Biochemist: The target is adenylate kinase from Enterococcus, possibly just one domain: MRRNTKKAKFFIALVKKYQMSPFYSFEILKEIYLYKVTDREISGLLNALKNDELLETNQKRITRSGRVQYIWKLTEKGMIEYHRLMEL

The starting nanobody, numbered sequentially along its chain, is: QVQLQESGGGLVQPGGSLRLSCSASGSISNILFMGWYRQALGKQRELVANIFRDGSTNYIDSVKGRFTISRDNAKNMVYLQMNSLKPEDTAVYFCNALQIIRGRGLTLARYWGQGTQVTVSS

Predicted starting complex, target first:
Amino acid sequence: MRRNTKKAKFFIALVKKYQMSPFYSFEILKEIYLYKVTDREISGLLNALKNDELLETNQKRITRSGRVQYIWKLTEKGMIEYHRLMEL
Amino acid sequence: QVQLQESGGGLVQPGGSLRLSCSASGSISNILFMGWYRQALGKQRELVANIFRDGSTNYIDSVKGRFTISRDNAKNMVYLQMNSLKPEDTAVYFCNALQIIRGRGLTLARYWGQGTQVTVSS
Repeated sequence: MRRNTKKAKFFIALVKKYQMSPFYSFEILKEIYLYKVTDREISGLLNALKNDELLETNQKRITRSGRVQYIWKLTEKGMIEYHRLMEL
Repeated sequence: QVQLQESGGGLVQPGGSLRLSCSASGSISNILFMGWYRQALGKQRELVANIFRDGSTNYIDSVKGRFTISRDNAKNMVYLQMNSLKPEDTAVYFCNALQIIRGRGLTLARYWGQGTQVTVSS
């Protein structure tokens, strides 16, 4: 991916926080991206990374209220892309 | 092939301190990050802290402000300074590394040490 973009900075933040551990999108709002980012903006970035195969979601949880929460995970391709970004 | 060896575990009273060390040897190029996991009796192994190639760090919330991960690149050592220890910190602590391996393409390899016991008890 192109360096120093909003997408690249968001991706690097996910790698540093979660590595390859699973997470929910709601965990991101206050811990990784400090600027005023809506749930829609985070969803767009997650889907962009999914389309690049750097991120996957193969599982979901349904809350007691019936809300669907997707479980996200960085891929091995994602870790290799992180390595490429950190090279000179 | 990377070999990881932990040291520095032991028995300590609540409020005490320990310093864990992890030495990395073998073919240690292209390590993305190193860090520490812990496993308490009857529980799953959990992340404690990582240090990344650029020197940045990440901690789980329960250890922030008490534990400090650091690195000595000249010695290929990673350290975990553990202060203000609590009984809930009792666990086996494992050093961990994730490496990029160059071959026909790029692949990942994950390595674990054998672990070192930390026991916090009055």

Structural biologist: Every structure and outcome here is a computed prediction, with no lab measurement behind it.

Biochemist: Does the binder edit D54E bring about stronger predicted binding than the starting reference?

Structural biologist: No, predicted binding weakens. The longer glutamate keeps the salt bridge to target K16, adds a hydrogen bond to target Y82 and touches target M86. Binder F52 also reaches Y82, while binder N30 leaves target H83. These mostly added contacts don't explain the decline.

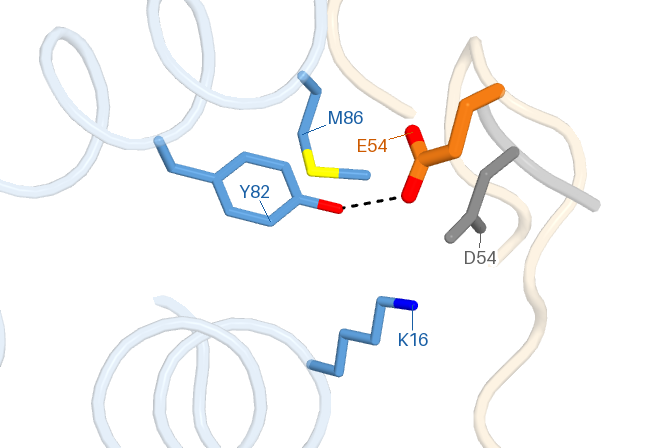
D54E beside target K16, Y82 and M86, with the old side chain gray, the new one orange and target residues blue. The close-ups each come from a single predicted structure, whose polar contacts are dashed; only those that persist from model to model count as bonds in the text.

Biochemist: Quick check on F52R: gain, loss or wash?

Structural biologist: A large predicted loss. Binder F52 rests against target K16 and Q19, whereas the arginine variant has no reliable placement. Putting a positive charge beside that lysine is a plausible cause.

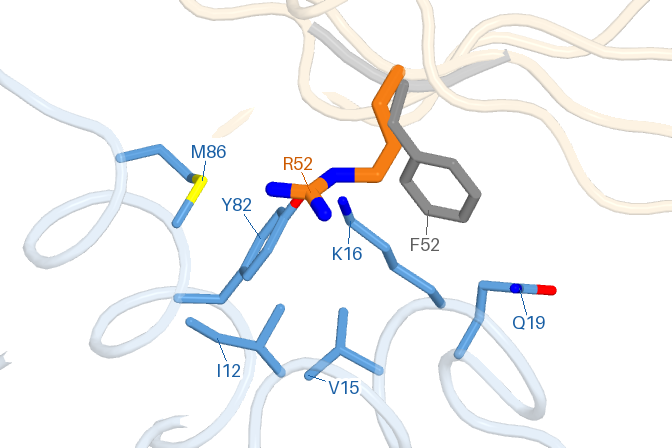
F52R laid onto the earlier pose, with target I12, V15, K16, Q19, Y82 and M86.

Biochemist: What are D54W, N58E and I100N likely to do to binding?

Structural biologist: Likely diminish it greatly. In the reference, binder D54 and N58 meet target K16, and binder I100 covers target I80 and H83. No dependable complex emerges for the variant. Removing a salt bridge and a hydrophobic contact could both hurt, but no edit is isolated.

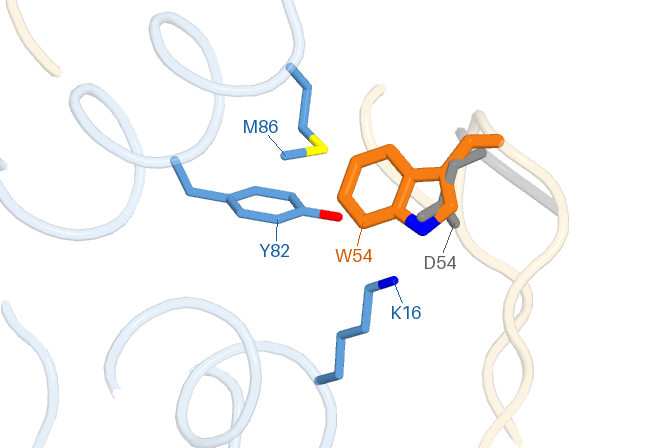
D54W laid onto the earlier pose, with target K16, Y82 and M86.

Biochemist: Does R110Q compromise recognition of the target?

Structural biologist: No, predicted recognition improves, and this becomes the reference. Neither side chain at this CDR3 position touches the target steadily, and binder N30 loosens from target H83, so the contacts leave the gain unexplained.

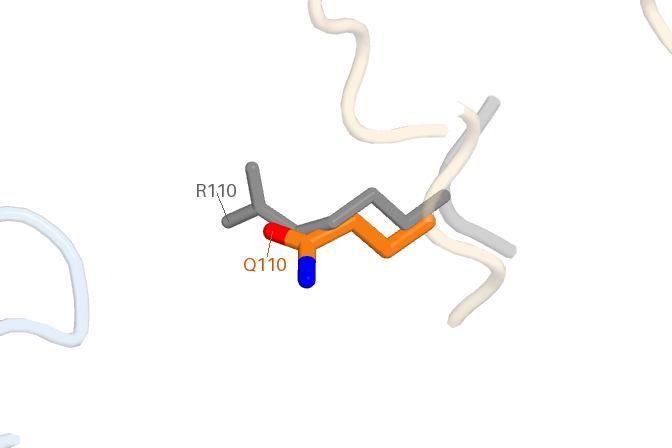
R110Q, with no target residue close enough to draw.

Biochemist: Does the S56N variant retain less affinity than the reference?

Structural biologist: Yes, far less, by prediction. Binder S56 in CDR2 hydrogen-bonds to target K16, and with asparagine the binding mode becomes uncertain. The larger amide may fit poorly as this loop currently sits.

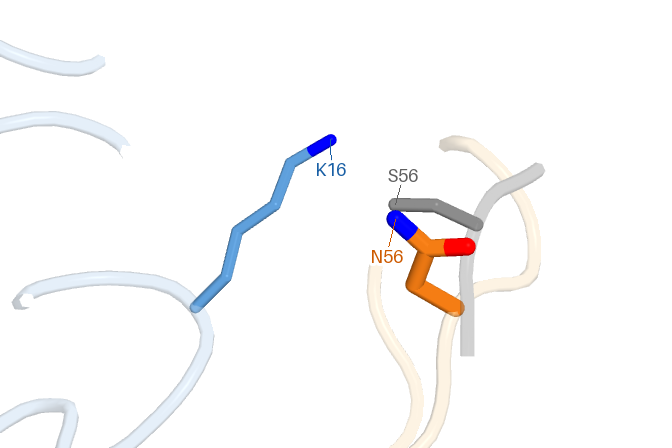
S56N beside target K16.

Biochemist: Do I28T, F52M, R53I and Q110R bring about stronger binding?

Structural biologist: No, modelled binding weakens sharply, and the variant cannot be placed with confidence. Binder I28 has no steady contact, but the edits remove the ring lying against target K16 and Q19, replace the arginine bonded to target H83, and undo the helpful R110Q. Their shares cannot be separated.

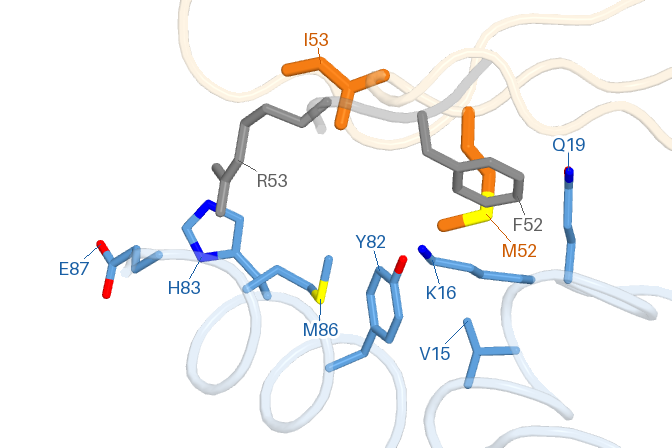
F52M and R53I with target V15, K16, Q19, Y82, H83, M86 and E87.

Biochemist: N30D, F33I and L108W: gain, loss or wash?

Structural biologist: A large computed loss, with no trustworthy pose. In the reference, CDR1's N30 grazes target H83 and its F33 meets target Q19, while CDR3's L108 lies against target E76 and M79. Tryptophan might crowd that helix, or the phenylalanine ring might be missed.

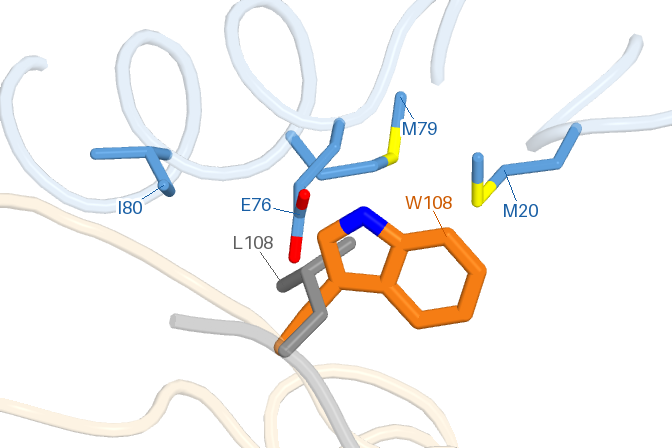
L108W laid onto the earlier pose, with target M20, E76, M79 and I80.

Biochemist: What's F52M alone likely to do to binding?

Structural biologist: Likely diminish it. Methionine keeps target K16 but loses Q19. Binder N50 and L98 gain packing against target Q19 and M20, respectively, but binder L32 leaves target Y82 and binder S56 loses its bond to K16. In these surroundings, the flexible chain may support the interface less well than the ring.

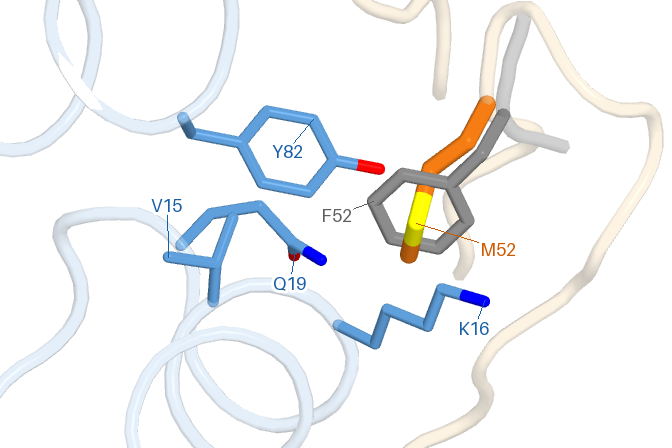
F52M with target V15, K16, Q19 and Y82.

Biochemist: Do R53I, L98Y, G105H and Q110R compromise recognition?

Structural biologist: Yes, predicted recognition suffers. Binder position 53 trades a hydrogen bond with target H83 for packing against M86, and position 98 gives up target M79 and only brushes M20. Positions 105 and 110 make no steady contact either way, though reversing R110Q may contribute.

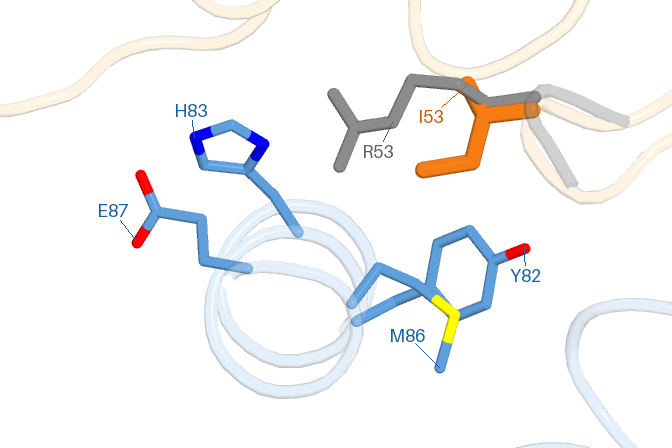
R53I with target Y82, H83, M86 and E87.

Biochemist: Does the N58S variant retain less affinity?

Structural biologist: Yes, it is predicted to retain less. Binder N58 leans on target K16 and hydrogen-bonds to the backbone of both K16 and K17. Serine keeps only the K16 bond, probably being too short to span both from here.

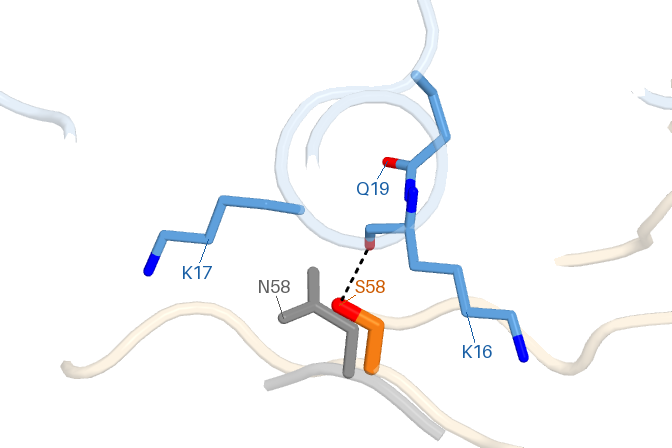
N58S with target K16, K17 and Q19.

Biochemist: Do F52Y, R102V, L106T and L108I bring about stronger binding?

Structural biologist: No, computed binding weakens. Binder Y52 adds hydrogen bonds to target Q19 and the K16 backbone, binder I108 adds target M20, and binder T106 still touches target I80. However, valine loses the arginine's salt bridge to target E87 and bond to H83, and binder N58 releases target K17. Those losses may outweigh the additions.

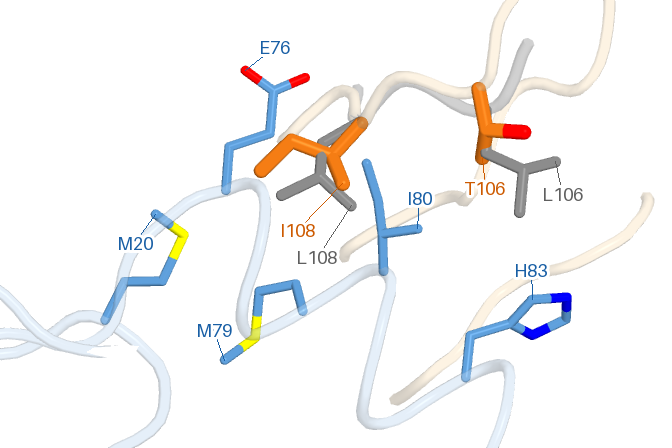
L108I and L106T with target M20, E76, M79, I80 and H83.

Biochemist: Quick check on I51V, F52M, L98Y and L108V: gain, loss or wash?

Structural biologist: A predicted gain, and all four enter the reference. Binder position 51, previously without steady contact, makes a backbone hydrogen bond to target Q19. Binder M52 reaches target V15 and Y82 as well as K16 and Q19. Binder Y98 adds target M20 to M79, while binder V108 adds target I80 but drops a backbone bond to E76.

Elsewhere, binder F33 gains target V15 and M20, and binder N50 loses its hydrogen bond to Q19. Target H83 regains binder N30 but loses binder L32 and R53. Broader hydrophobic packing may explain the gain. Since F52M alone is unfavorable, its fit seems to depend on the accompanying edits.

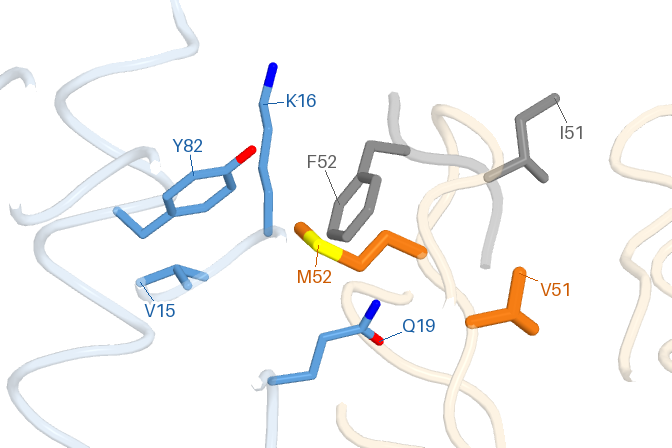
F52M and I51V with target V15, K16, Q19 and Y82.

Biochemist: What are L32F, N50V, N58Y and Y98N likely to do to binding?

Structural biologist: Likely diminish it severely, and the pose changes. Binder position 32 moves from target M79 and Y82 to I80, H83, R84 and E87, and position 50 from target Q19 to M79. Binder Y58 lacks the old hydrogen bonds to target K17 and S21, while binder N98 abandons both target methionines. Polar anchoring and hydrophobic cover seem to fail together.

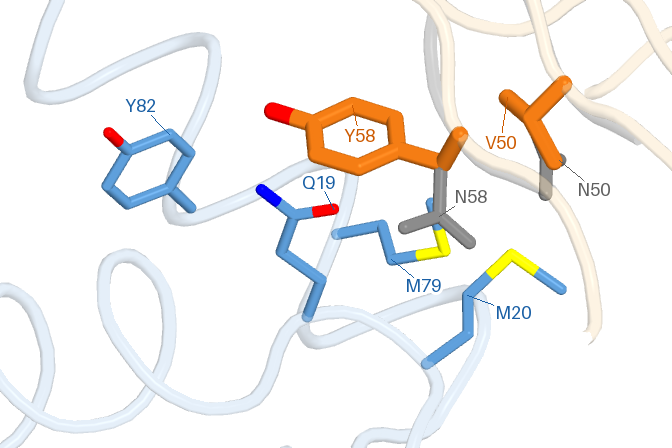
N58Y and N50V with target Q19, M20, M79 and Y82, the old binder laid onto the new pose.

Biochemist: Do L32V, F33L and R102H compromise recognition?

Structural biologist: Yes, heavily, in the prediction. Binder V32 loses target Y82, binder L33 loses target V15, L74 and M79, and binder H102 skims target H83 instead of pairing with E87. Several CDR2 contacts also go. All three replacements are shorter, which suggests that reach matters.

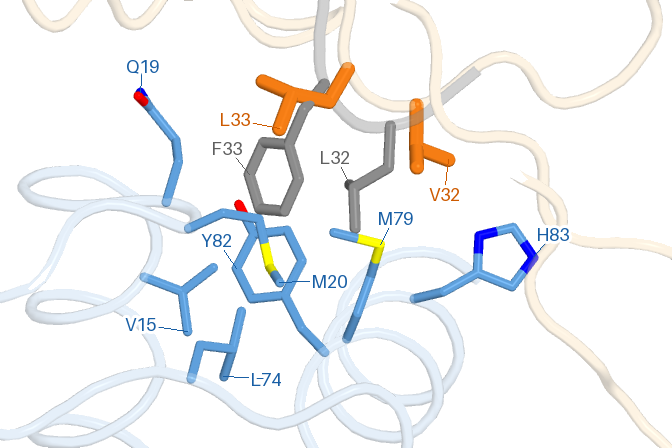
F33L and L32V with target V15, Q19, M20, L74, M79, Y82 and H83.

Biochemist: Does the variant with I28T, S56N and N58S retain less affinity?

Structural biologist: No, it holds more predicted affinity and becomes the reference. Binder position 28 still has no steady contact, and N56 keeps its backbone bond to target Q19. Binder S58 bonds to the target backbone at Y18 instead of K17, keeps the bond to target S21 and adds packing against Q19. Binder D54 loses its salt bridge to target K16.

S56N and N58S each hurt alone in the earlier reference, where these positions face K16. Their contacts now lie around Q19, which may suit the same edits better, though none can be credited separately.

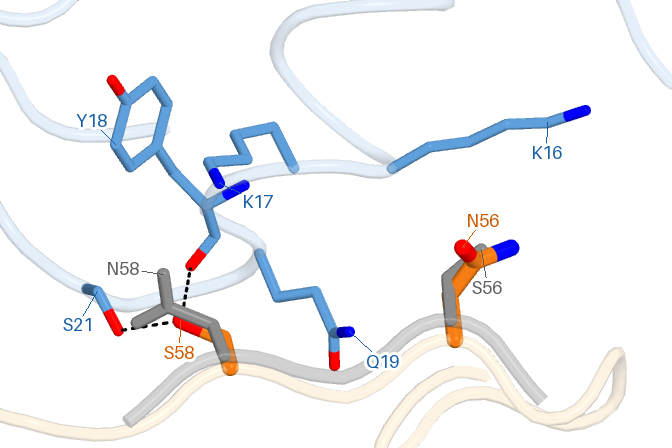
N58S and S56N with target K16, K17, Y18, Q19 and S21.

Biochemist: Do L32F, S58T, L106F and T107P bring about stronger binding?

Structural biologist: No, expected binding falls steeply. Binder F32 trades target M79 and Y82 for H83, and binder T58 loses both of serine's hydrogen bonds. Binder F106 loses target R84 and scarcely meets I80, while proline ends position 107's faint contact. Binder V51 also loses its bond to target Q19. Extra bulk or a stiffer CDR3 may unseat the loops.

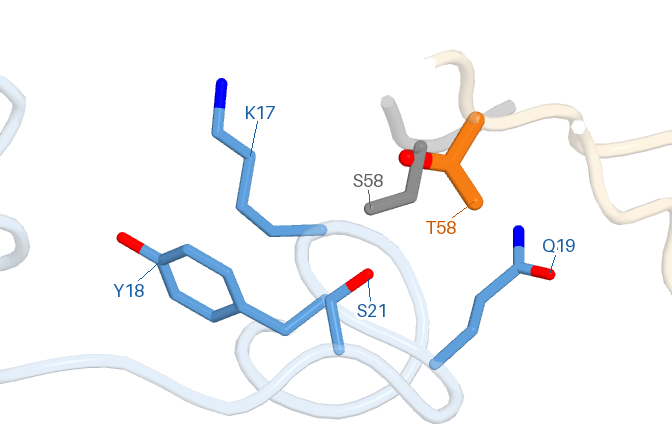
S58T with target K17, Y18, Q19 and S21.

Biochemist: V51P, R102N and L106V: gain, loss or wash?

Structural biologist: A large predicted loss, leaving no convincing complex. Proline lacks the backbone NH and may disrupt binder V51's bond to target Q19. Asparagine cannot replace the salt bridge to target E87, and valine shortens a side chain touching target I80 and R84. Any of these could contribute.

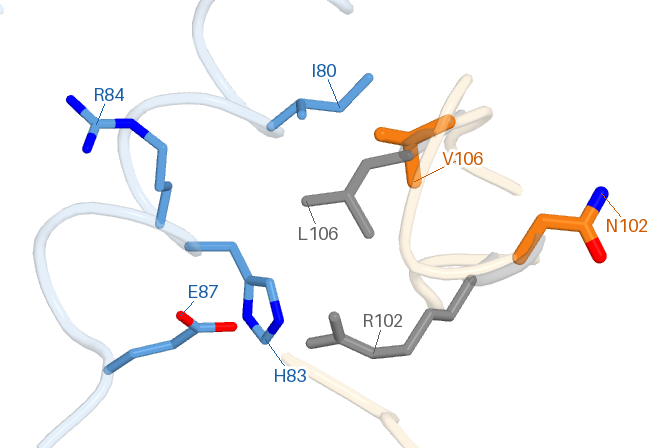
L106V and R102N with target I80, H83, R84 and E87.

Biochemist: What are N50K, N56S and T57I likely to do to binding?

Structural biologist: Likely diminish it greatly, with no reliable pose to inspect. In the reference, binder N50 touches target Q19 and bonds to the M20 backbone, binder N56 bonds to Q19, and binder T57 grazes target K17 and Q19. A long, charged lysine may fit that loop poorly, but its effect isn't isolated.

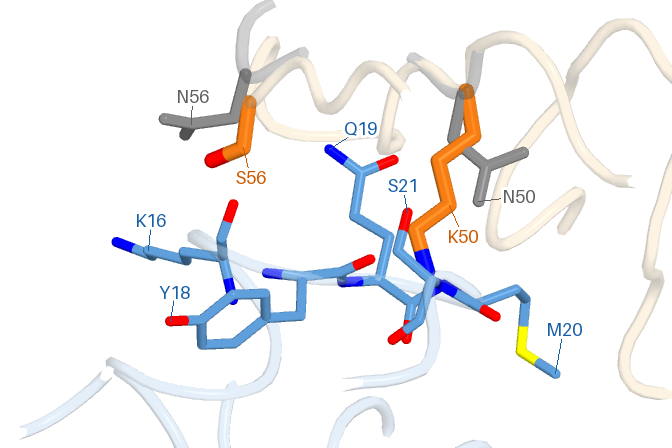
N50K and N56S laid onto the earlier pose, with target K16, Y18, Q19, M20 and S21.

Biochemist: Do L32G, T57K, I100L and L106V compromise recognition?

Structural biologist: Yes, modelled recognition is much poorer. Glycine gives up target M79 and Y82, binder L100 loses target M79, and binder V106 loses target R84. Position 57 stays marginal, and binder D61 approaches the similarly charged target E27. Thinner packing along the helix is a plausible cause.

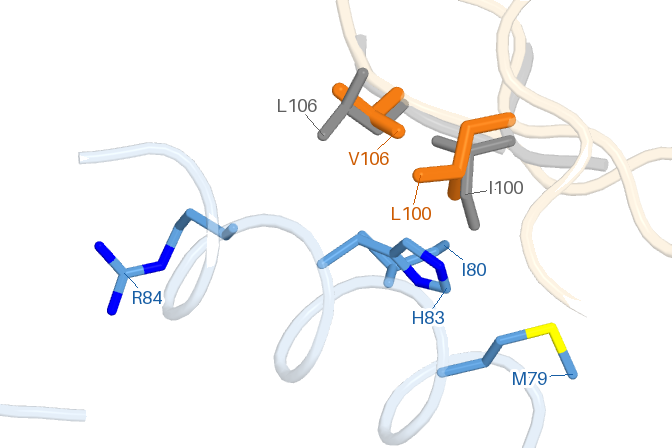
I100L and L106V with target M79, I80, H83 and R84.

Biochemist: Which design comes out best overall?

Structural biologist: The one carrying I28T, I51V, F52M, S56N, N58S, L98Y, L108V and R110Q. Its predicted binding is far better than the start's, and its interface is modelled with confidence. Its sequence is: QVQLQESGGGLVQPGGSLRLSCSASGSTSNILFMGWYRQALGKQRELVANVMRDGNTSYIDSVKGRFTISRDNAKNMVYLQMNSLKPEDTAVYFCNAYQIIRGRGLTVAQYWGQGTQVTVSS

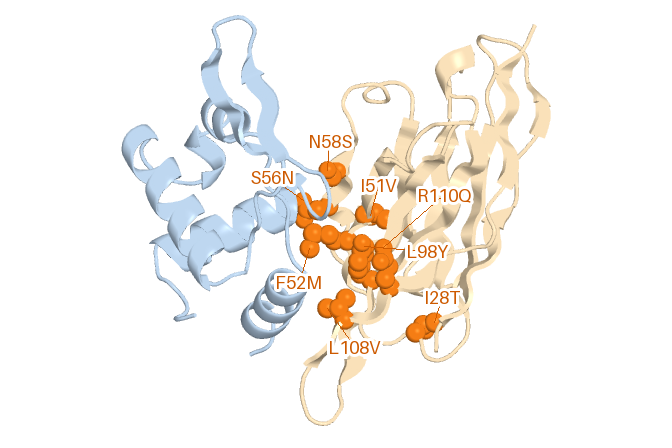
The whole final complex, with the target pale blue, the binder pale orange and side chains that differ from the start as orange spheres.

Biochemist: So what does this target want from a binder?

Structural biologist: The predictions favor hydrogen bonds around the target's Y18 to S21, alongside broad hydrophobic packing. CDR2 supplies the bonds through the backbones of V51 and N56 and the compact polar residues N50 and S58. The binder's aromatic F33 and Y98 cover target M20 and M79, while its flexible M52 spans target V15, K16, Q19 and Y82.

Along the target helix from E76 to R84, they favor aliphatic binder side chains at L32, I100, L106 and V108, with the long, positive R102 reaching target E87. They also prefer glutamine to arginine at binder position 110, for no evident contact reason.

They disfavor arginine at binder position 52 and, in the starting design, glutamate at 54. Variants that resize binder L32 or L106, remove the F33 ring or replace R102 all fare worse, although those edits always come in groups. More contacts alone don't ensure better predicted binding, and context matters: F52M, S56N and N58S each lose singly, yet all belong to the best design.